Nanobody substitutions against an SCP2 domain-containing protein

An exposed valine on a helix near the N terminus marks this site on an SCP2 domain-containing protein from Phaeocystis antarctica. The target sequence may be a single domain of the protein, and the binder is a nanobody (VHH).

Target sequence: MSVATFESIQVALSADSKLGTKVGGSLQFVLTGGQGGDSTWVVDCKQAKVSRGAGKADCTVTLSEENFLALASGKLQGMQAFMAGKMKVKGNMMLAQKFGALAGPGAPKSKL

Starting nanobody: EVQLVESGGGLVQAGGSLRLFCAASGFTVSNVLVAWLRQAPGKRREWVALIRSDGTPRYADSVKDRFTISRDNAKNTVSLQMNSLKPEDTAIYFCARVIGIINPLWGQGTQVTVSS

Here is the predicted structure of the unmutated complex.
Amino acid sequence: MSVATFESIQVALSADSKLGTKVGGSLQFVLTGGQGGDSTWVVDCKQAKVSRGAGKADCTVTLSEENFLALASGKLQGMQAFMAGKMKVKGNMMLAQKFGALAGPGAPKSKL
Amino acid sequence: EVQLVESGGGLVQAGGSLRLFCAASGFTVSNVLVAWLRQAPGKRREWVALIRSDGTPRYADSVKDRFTISRDNAKNTVSLQMNSLKPEDTAIYFCARVIGIINPLWGQGTQVTVSS
């Protein structure tokens, strides 16, 4: 259920401006294969704003909702998913790496 | 087991006040980010107040100066004092713990209804 994950991202960004500054850009997540069909989310780390729907972003990450949740849980590693073709990244790929380092299950505990 | 339980919701007239409570079990609230979110009928859930691990509160513009979030470490609770309530504050209110960016723990919610 990806909605709760994006709600959590919004709370975290609103709590600590340093998280958004570390990424320094915007990401669009295009999630496919969900029960309600595809969904798109924009995480604007500079503005600390998460919105549902397509929008302008520096980096677009496309993957199935199943693989997104697997990345979030640590069952799937970001580089392995990219190399296996489970995740497509367009635009500024460094932003996807920075976001993954802050958000993944192996990331340091947030001091939010 | 780890859980959050909200209480204190109810029916109140516009201009009135309510205090919501979020009770934590299985972890302590003293060093974690806790937020209150609300879901009004037909709308997406949105955060309204949060308290950082260091105790710093933040508020959404729509509730600023009317709502106060506080933490009671001895009772292991976070509370939301809601004053000057408006009909637009009618919603199910949820508390959440956010440890990493993507790892929330949610309560089941408590209904607040503000009549005009």

Structures and outcomes are all computed by comparing predicted interfaces, and nothing is measured. Numbering runs sequentially along each chain, without an antibody scheme.

The valine is the target's V11, initially surrounded by the nanobody's L33, A35, L37, W47 and V98. Framework R45 forms a salt bridge with the target's E7, while the nanobody's I101 and I102 both rest against the target's I9 and A103. Each mutant is made from the incumbent, the best design so far, and compared with it. All substitutions are in the nanobody.

1. L to T at position 33 and S to L at position 53 make predicted binding far weaker. In CDR1, L33 covers the target's V11, A15 and L112, and in CDR2, S53 hydrogen-bonds to L112. Threonine offers less nonpolar surface and leucine lacks a hydroxyl, but with no reliable pose, neither can be singled out.

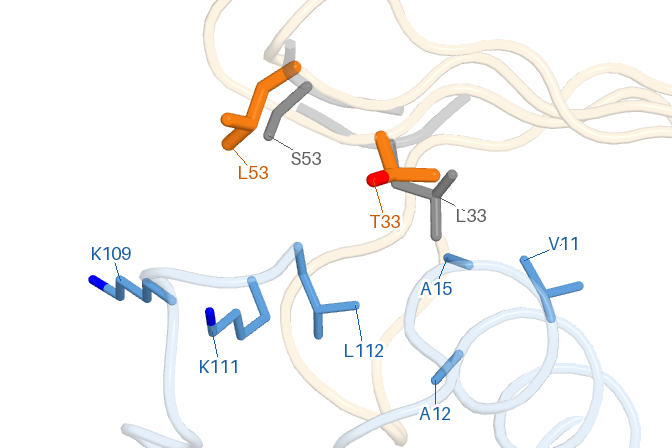
L to T at position 33 and S to L at position 53 near the target's V11, A15 and L112, with old side chains gray, new ones orange and target residues blue. In every panel, a dashed line is a polar contact in that particular model; the discussion ignores those that don't recur across predictions.

2. With L to K at position 33, L to D at position 50, I to L at position 99 and I to V at position 102, the mutant is much less likely to bind, by the model. No dependable complex emerges. Charges replace two leucines that lie against the target's A15, plausibly a greater disturbance than the conservative CDR3 substitutions.

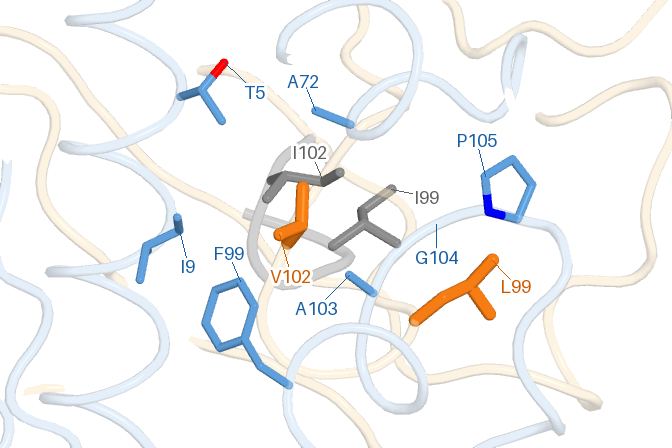
I to V at position 102 and I to L at position 99 near the target's T5, I9 and A72.

3. This mutant combines R to N at position 52, R to K at position 58, I to L at position 102 and N to P at position 103. Predicted binding is much weaker. The CDR2 arginines meet the target's A15 and S14 backbone in the incumbent, and proline may constrain CDR3, but the mutant's placement is too uncertain to reveal a cause.

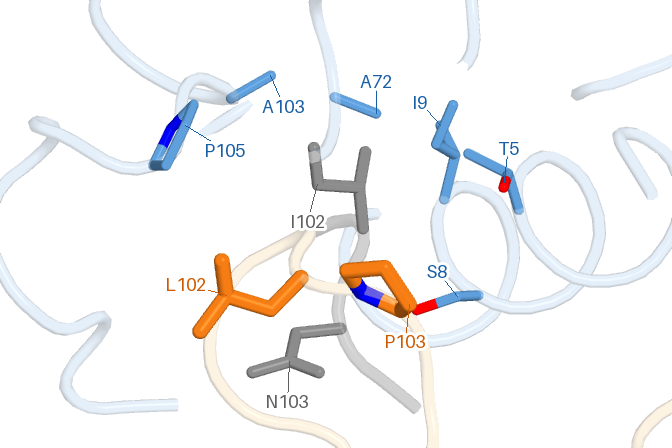
I to L at position 102 and N to P at position 103, overlaid on the incumbent's pose near the target's S8, I9 and A72.

4. S to A at position 53 leaves predicted binding about the same. Alanine rests on the target's K111 instead of hydrogen-bonding to L112, and the nanobody's L33 also leaves L112. These contacts with the target's tail appear dispensable here. The starting design remains the incumbent.

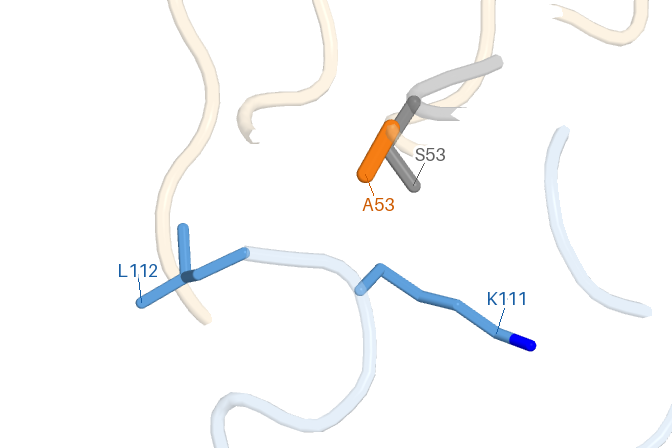
S to A at position 53 beside the target's K111 and L112.

5. S to A at position 53, D to L at position 54, I to E at position 99 and I to G at position 102 give stronger predicted binding, and all four carry forward. A53 and E99 only graze the target's L112 and K109, and L54 has no steady partner. Glycine gives up isoleucine's packing on the target's T5, I9, A72 and A103. Meanwhile V98 gains the target's S8, and I101 trades a hydrogen bond to S8 for a backbone bond with the target's L102. A more flexible CDR3 may seat better, though no substitution can take sole credit.

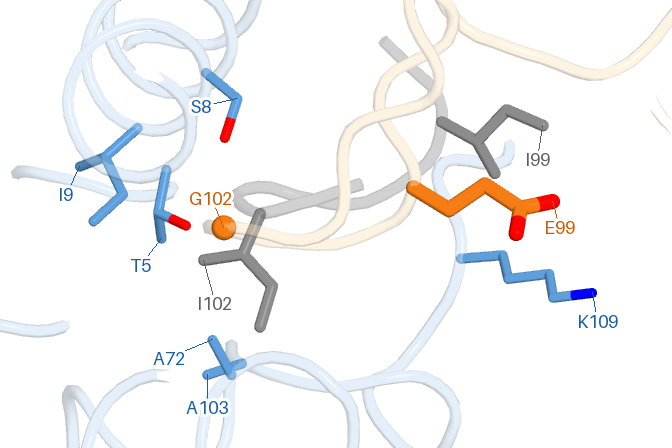
I to G at position 102 and I to E at position 99 near the target's I9, A72 and K109.

6. After R to N at position 52, predicted binding is essentially unchanged. Arginine lies against the target's A15 and hydrogen-bonds to its backbone, whereas asparagine hardly reaches it. That contact seems to add little in this incumbent, which keeps its arginine.

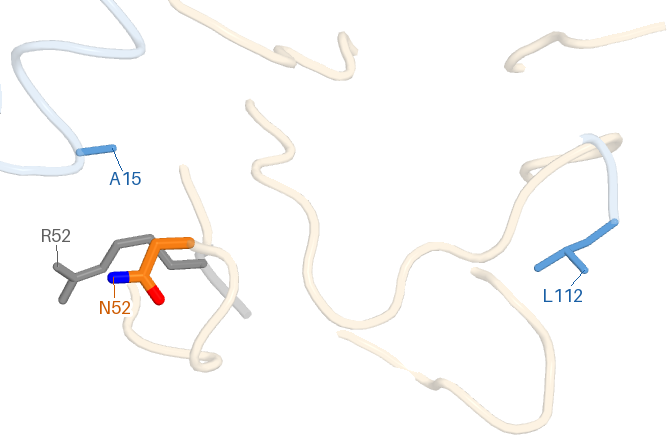
R to N at position 52 near the target's A15 and L112.

7. L to F at position 33 and L to F at position 50 leave the nanobody far less likely to bind, by the model. Between them, the leucines cover the target's V11, S14 and A15. Rigid rings may be too bulky against this helix, although no trustworthy pose is available to confirm it.

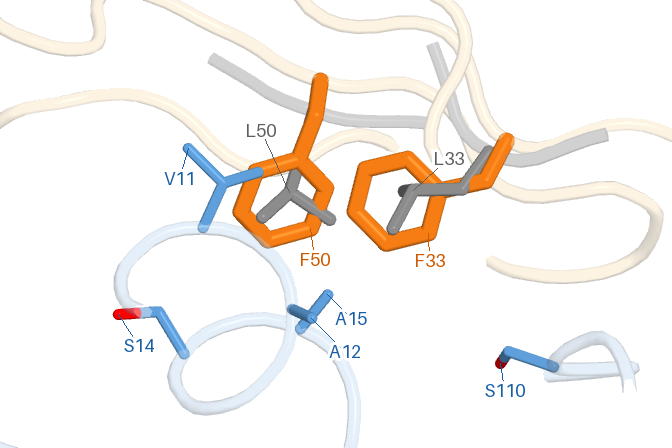
L to F at positions 33 and 50 near the target's V11, S14 and A15.

8. For A to W at position 35, A to L at position 53, L to E at position 54 and N to F at position 103, predicted binding is far weaker. The model finds no settled arrangement. A35 in CDR1 sits directly against the target's V11, so crowding by tryptophan is one possible cause among several.

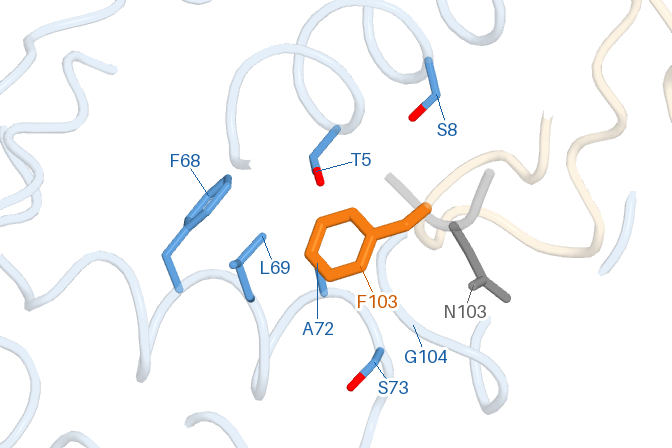
N to F at position 103, overlaid on the incumbent's pose near the target's S8, A72 and S73.

9. R to Y at position 52 makes predicted binding much weaker, with no convincing pose. Since asparagine is tolerated in the same incumbent, losing arginine's hold on the target's A15 is an unlikely explanation. The stiff aromatic ring may simply fit badly.

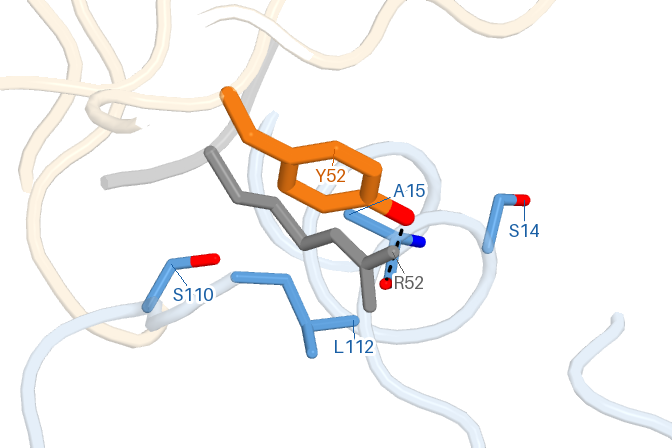
R to Y at position 52 near the target's S14, A15 and L112.

10. R to T at position 52, L to D at position 54, G to R at position 102 and N to P at position 103 yield a mutant less likely to bind, by the model. T52 only brushes the target's A15, and D54 stays clear. R102 gains a backbone hydrogen bond to the target's S8, and P103 settles on A72 and S73. However, I101 loses its backbone bond, and framework L37 and W106 leave the target's V11 and E7. The reshaped loop may cost more than it adds.

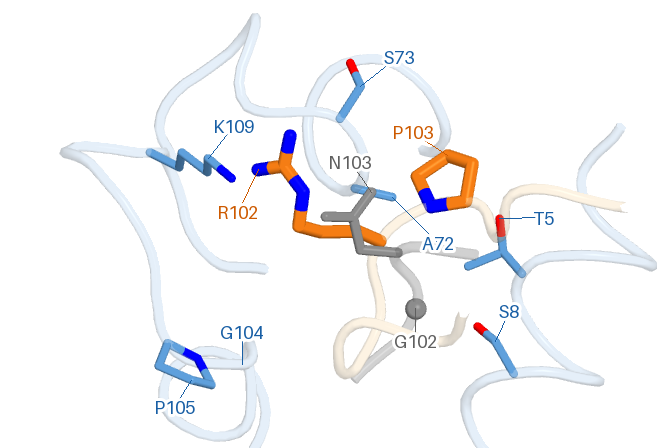
G to R at position 102 and N to P at position 103 near the target's S8, A72 and S73.

11. With A to M at position 35 and G to I at position 102, predicted binding is far weaker, and no reliable complex forms in the model. Both add bulk, respectively against the target's V11 and beside its I9 and A72. The starting design accommodates I102, which casts some suspicion on methionine without proving it responsible.

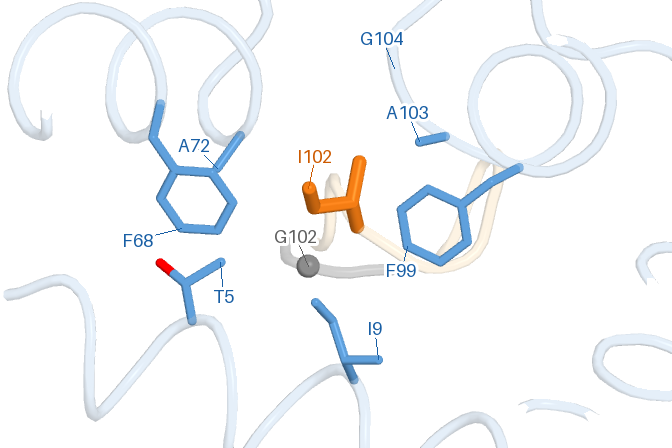
G to I at position 102 near the target's T5, I9 and A72.

12. A to M at position 53 and G to F at position 55 make the nanobody much less likely to bind, by the model. Position 53 loses its light touch on the target's L112, and neither new side chain finds a steady partner. The nanobody's R52 even gains a salt bridge to the target's D16, so the contacts do not explain the drop.

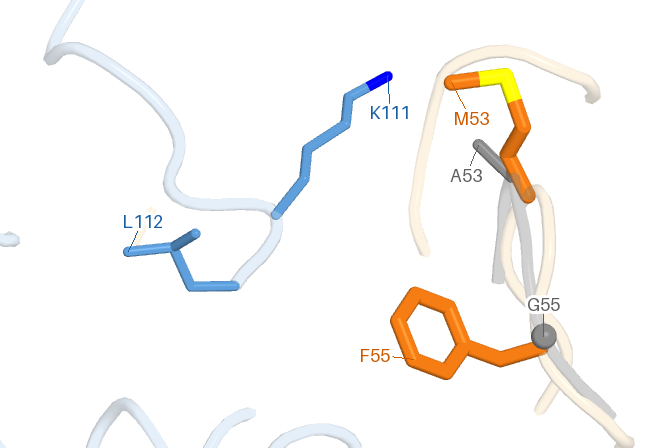
A to M at position 53 and G to F at position 55 near the target's K111 and L112.

13. A to E at position 53 with R to Q at position 58 gives weaker predicted binding. Glutamate merely skims the target's S110 and K111, forming no salt bridge. Glutamine preserves the hydrogen bond to the target's S14 backbone, but the nanobody's L50 comes away from S14, suggesting a looser CDR2 fit.

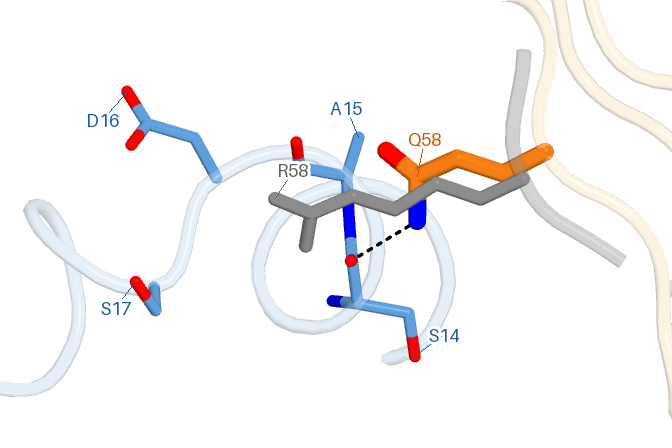
R to Q at position 58 near the target's S14, A15 and D16.

14. L to I at position 50 and P to I at position 57 make the mutant more likely to bind, by the model, and it becomes the incumbent. Position 50 shifts from the target's S14 to V11, a better match for a nonpolar side chain, while keeping A15. L33 leaves both V11 and A15. The nanobody's R52 exchanges its hydrogen bond to A15 for a salt bridge with the target's D16. I57 has no steady contact, but removing proline may help CDR2 adjust.

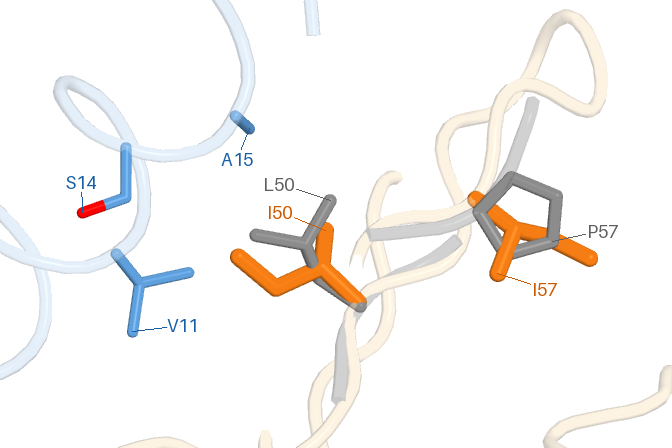
L to I at position 50 and P to I at position 57 near the target's V11, S14 and A15.

15. After P to S at position 104, predicted binding is stronger, and serine carries forward. Proline presses on the target's T5 and S8, whereas serine only brushes A4 and S8, and I101 loses the target's A12. Lost contacts do not explain a gain, but a freer CDR3 backbone might.

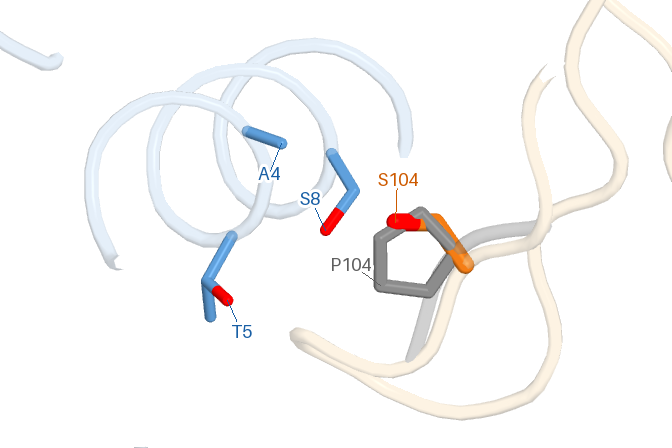
P to S at position 104 near the target's A4, T5 and S8.

16. L to I at position 33 together with R to I at position 52 makes predicted binding far weaker. I33 adds the target's A15 to its contact with L112. I52 keeps only L112, giving up A15, the D16 salt bridge and a hydrogen bond to the K111 backbone. V98 also leaves the target's S8. The lost polar bonds probably matter, though either substitution could contribute.

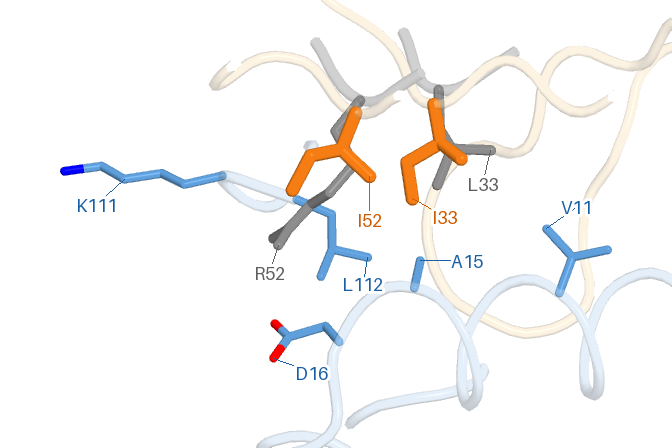
R to I at position 52 and L to I at position 33 near the target's A15, D16 and L112.

17. With L to F at position 33, the mutant is far less likely to bind, by the model. The ring reaches the target's V11 and A15 as well as L112, but A35 and V98 both lose V11, and V98 loses S8. Phenylalanine appears to wedge its neighbors off the helix, which a new hydrogen bond from S104 to the target's S8 does not offset.

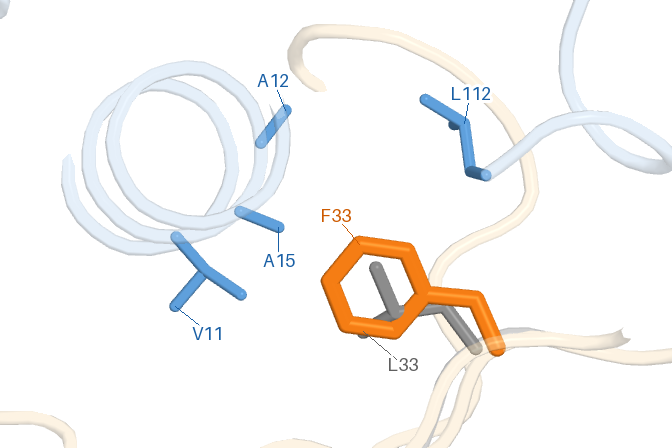
L to F at position 33 near the target's V11, A15 and L112.

18. This mutant carries R to G at position 58, V to L at position 98, G to Y at position 102 and S to R at position 104. Predicted binding is much weaker, and the pose is unresolved. Glycine removes the side chain bonded to the target's S14, and three larger CDR3 residues may crowd the helix around the target's S8.

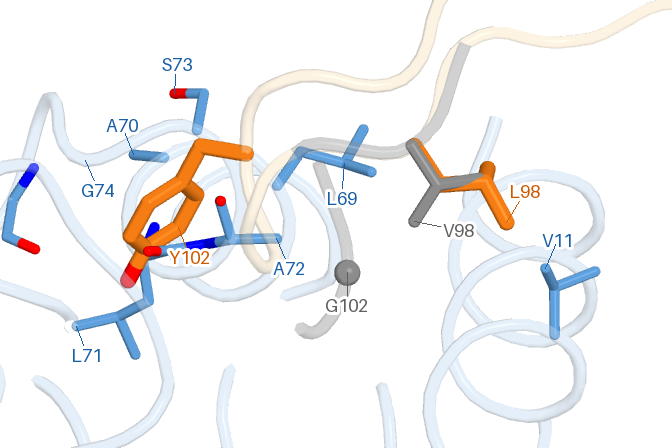
G to Y at position 102 and V to L at position 98, overlaid on the incumbent's pose near the target's V11, A72 and S73.

19. R to N at position 52, made in the present incumbent, gives weaker predicted binding. Asparagine keeps none of arginine's contacts with the target's A15, D16, K111 and L112, and A53 loses a backbone bond to L112. The same substitution is neutral in mutant 6, probably because arginine has no salt bridge to lose there.

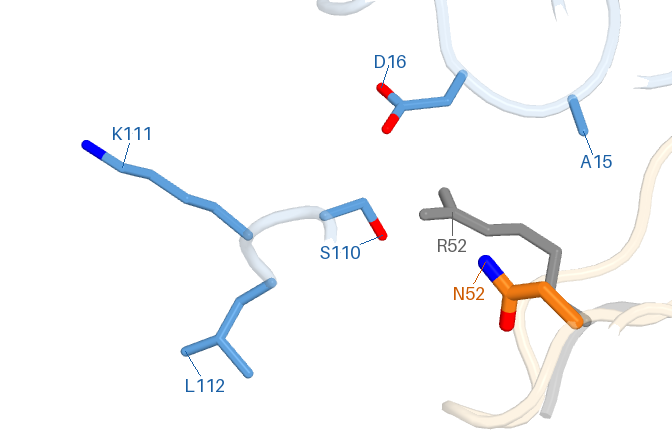
R to N at position 52 near the target's D16, K111 and L112.

Mutant 15 is the overall best, with a confidently modelled interface and far stronger predicted binding than the start. It carries I50, A53, L54, I57, E99, G102 and S104.

Final nanobody: EVQLVESGGGLVQAGGSLRLFCAASGFTVSNVLVAWLRQAPGKRREWVAIIRALGTIRYADSVKDRFTISRDNAKNTVSLQMNSLKPEDTAIYFCARVEGIGNSLWGQGTQVTVSS

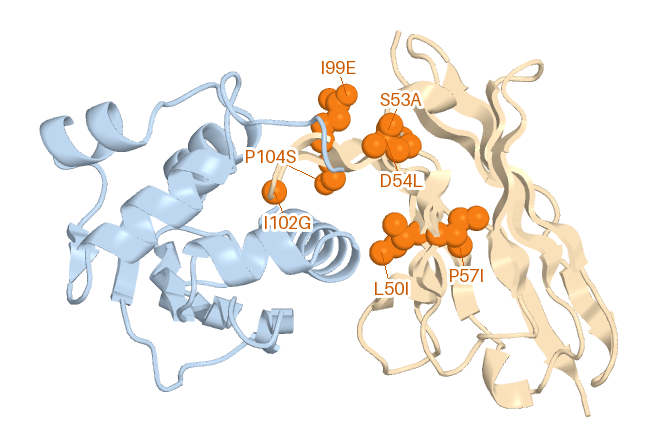
The final complex, with the target pale blue, the nanobody pale orange and side chains that differ from the start as orange spheres.

The predictions favor a close nonpolar fit around the target's V11, supplied by the nanobody's A35, W47, I50 and V98. The nanobody's I101 provides a second hydrophobic anchor against the target's I9, L19, F99, L102 and A103. Polar contacts flank this core: R45 pairs with the target's E7, W47 and R58 hydrogen-bond to S14, and R52 needs arginine's reach and charge to meet D16. R45, W47 and I101 are never varied, so their importance is inferred from contacts alone.

The favored nanobody keeps leucine at 33, a small residue at 53, glycine at 102 and serine rather than proline at 104. The clearest things to avoid are phenylalanine at 33, tyrosine at 52 and loss of an established salt bridge to the target's D16. Extra bulk at 35 or 53 and charge at 33 or 50 also fare poorly in the predictions, though only alongside other substitutions.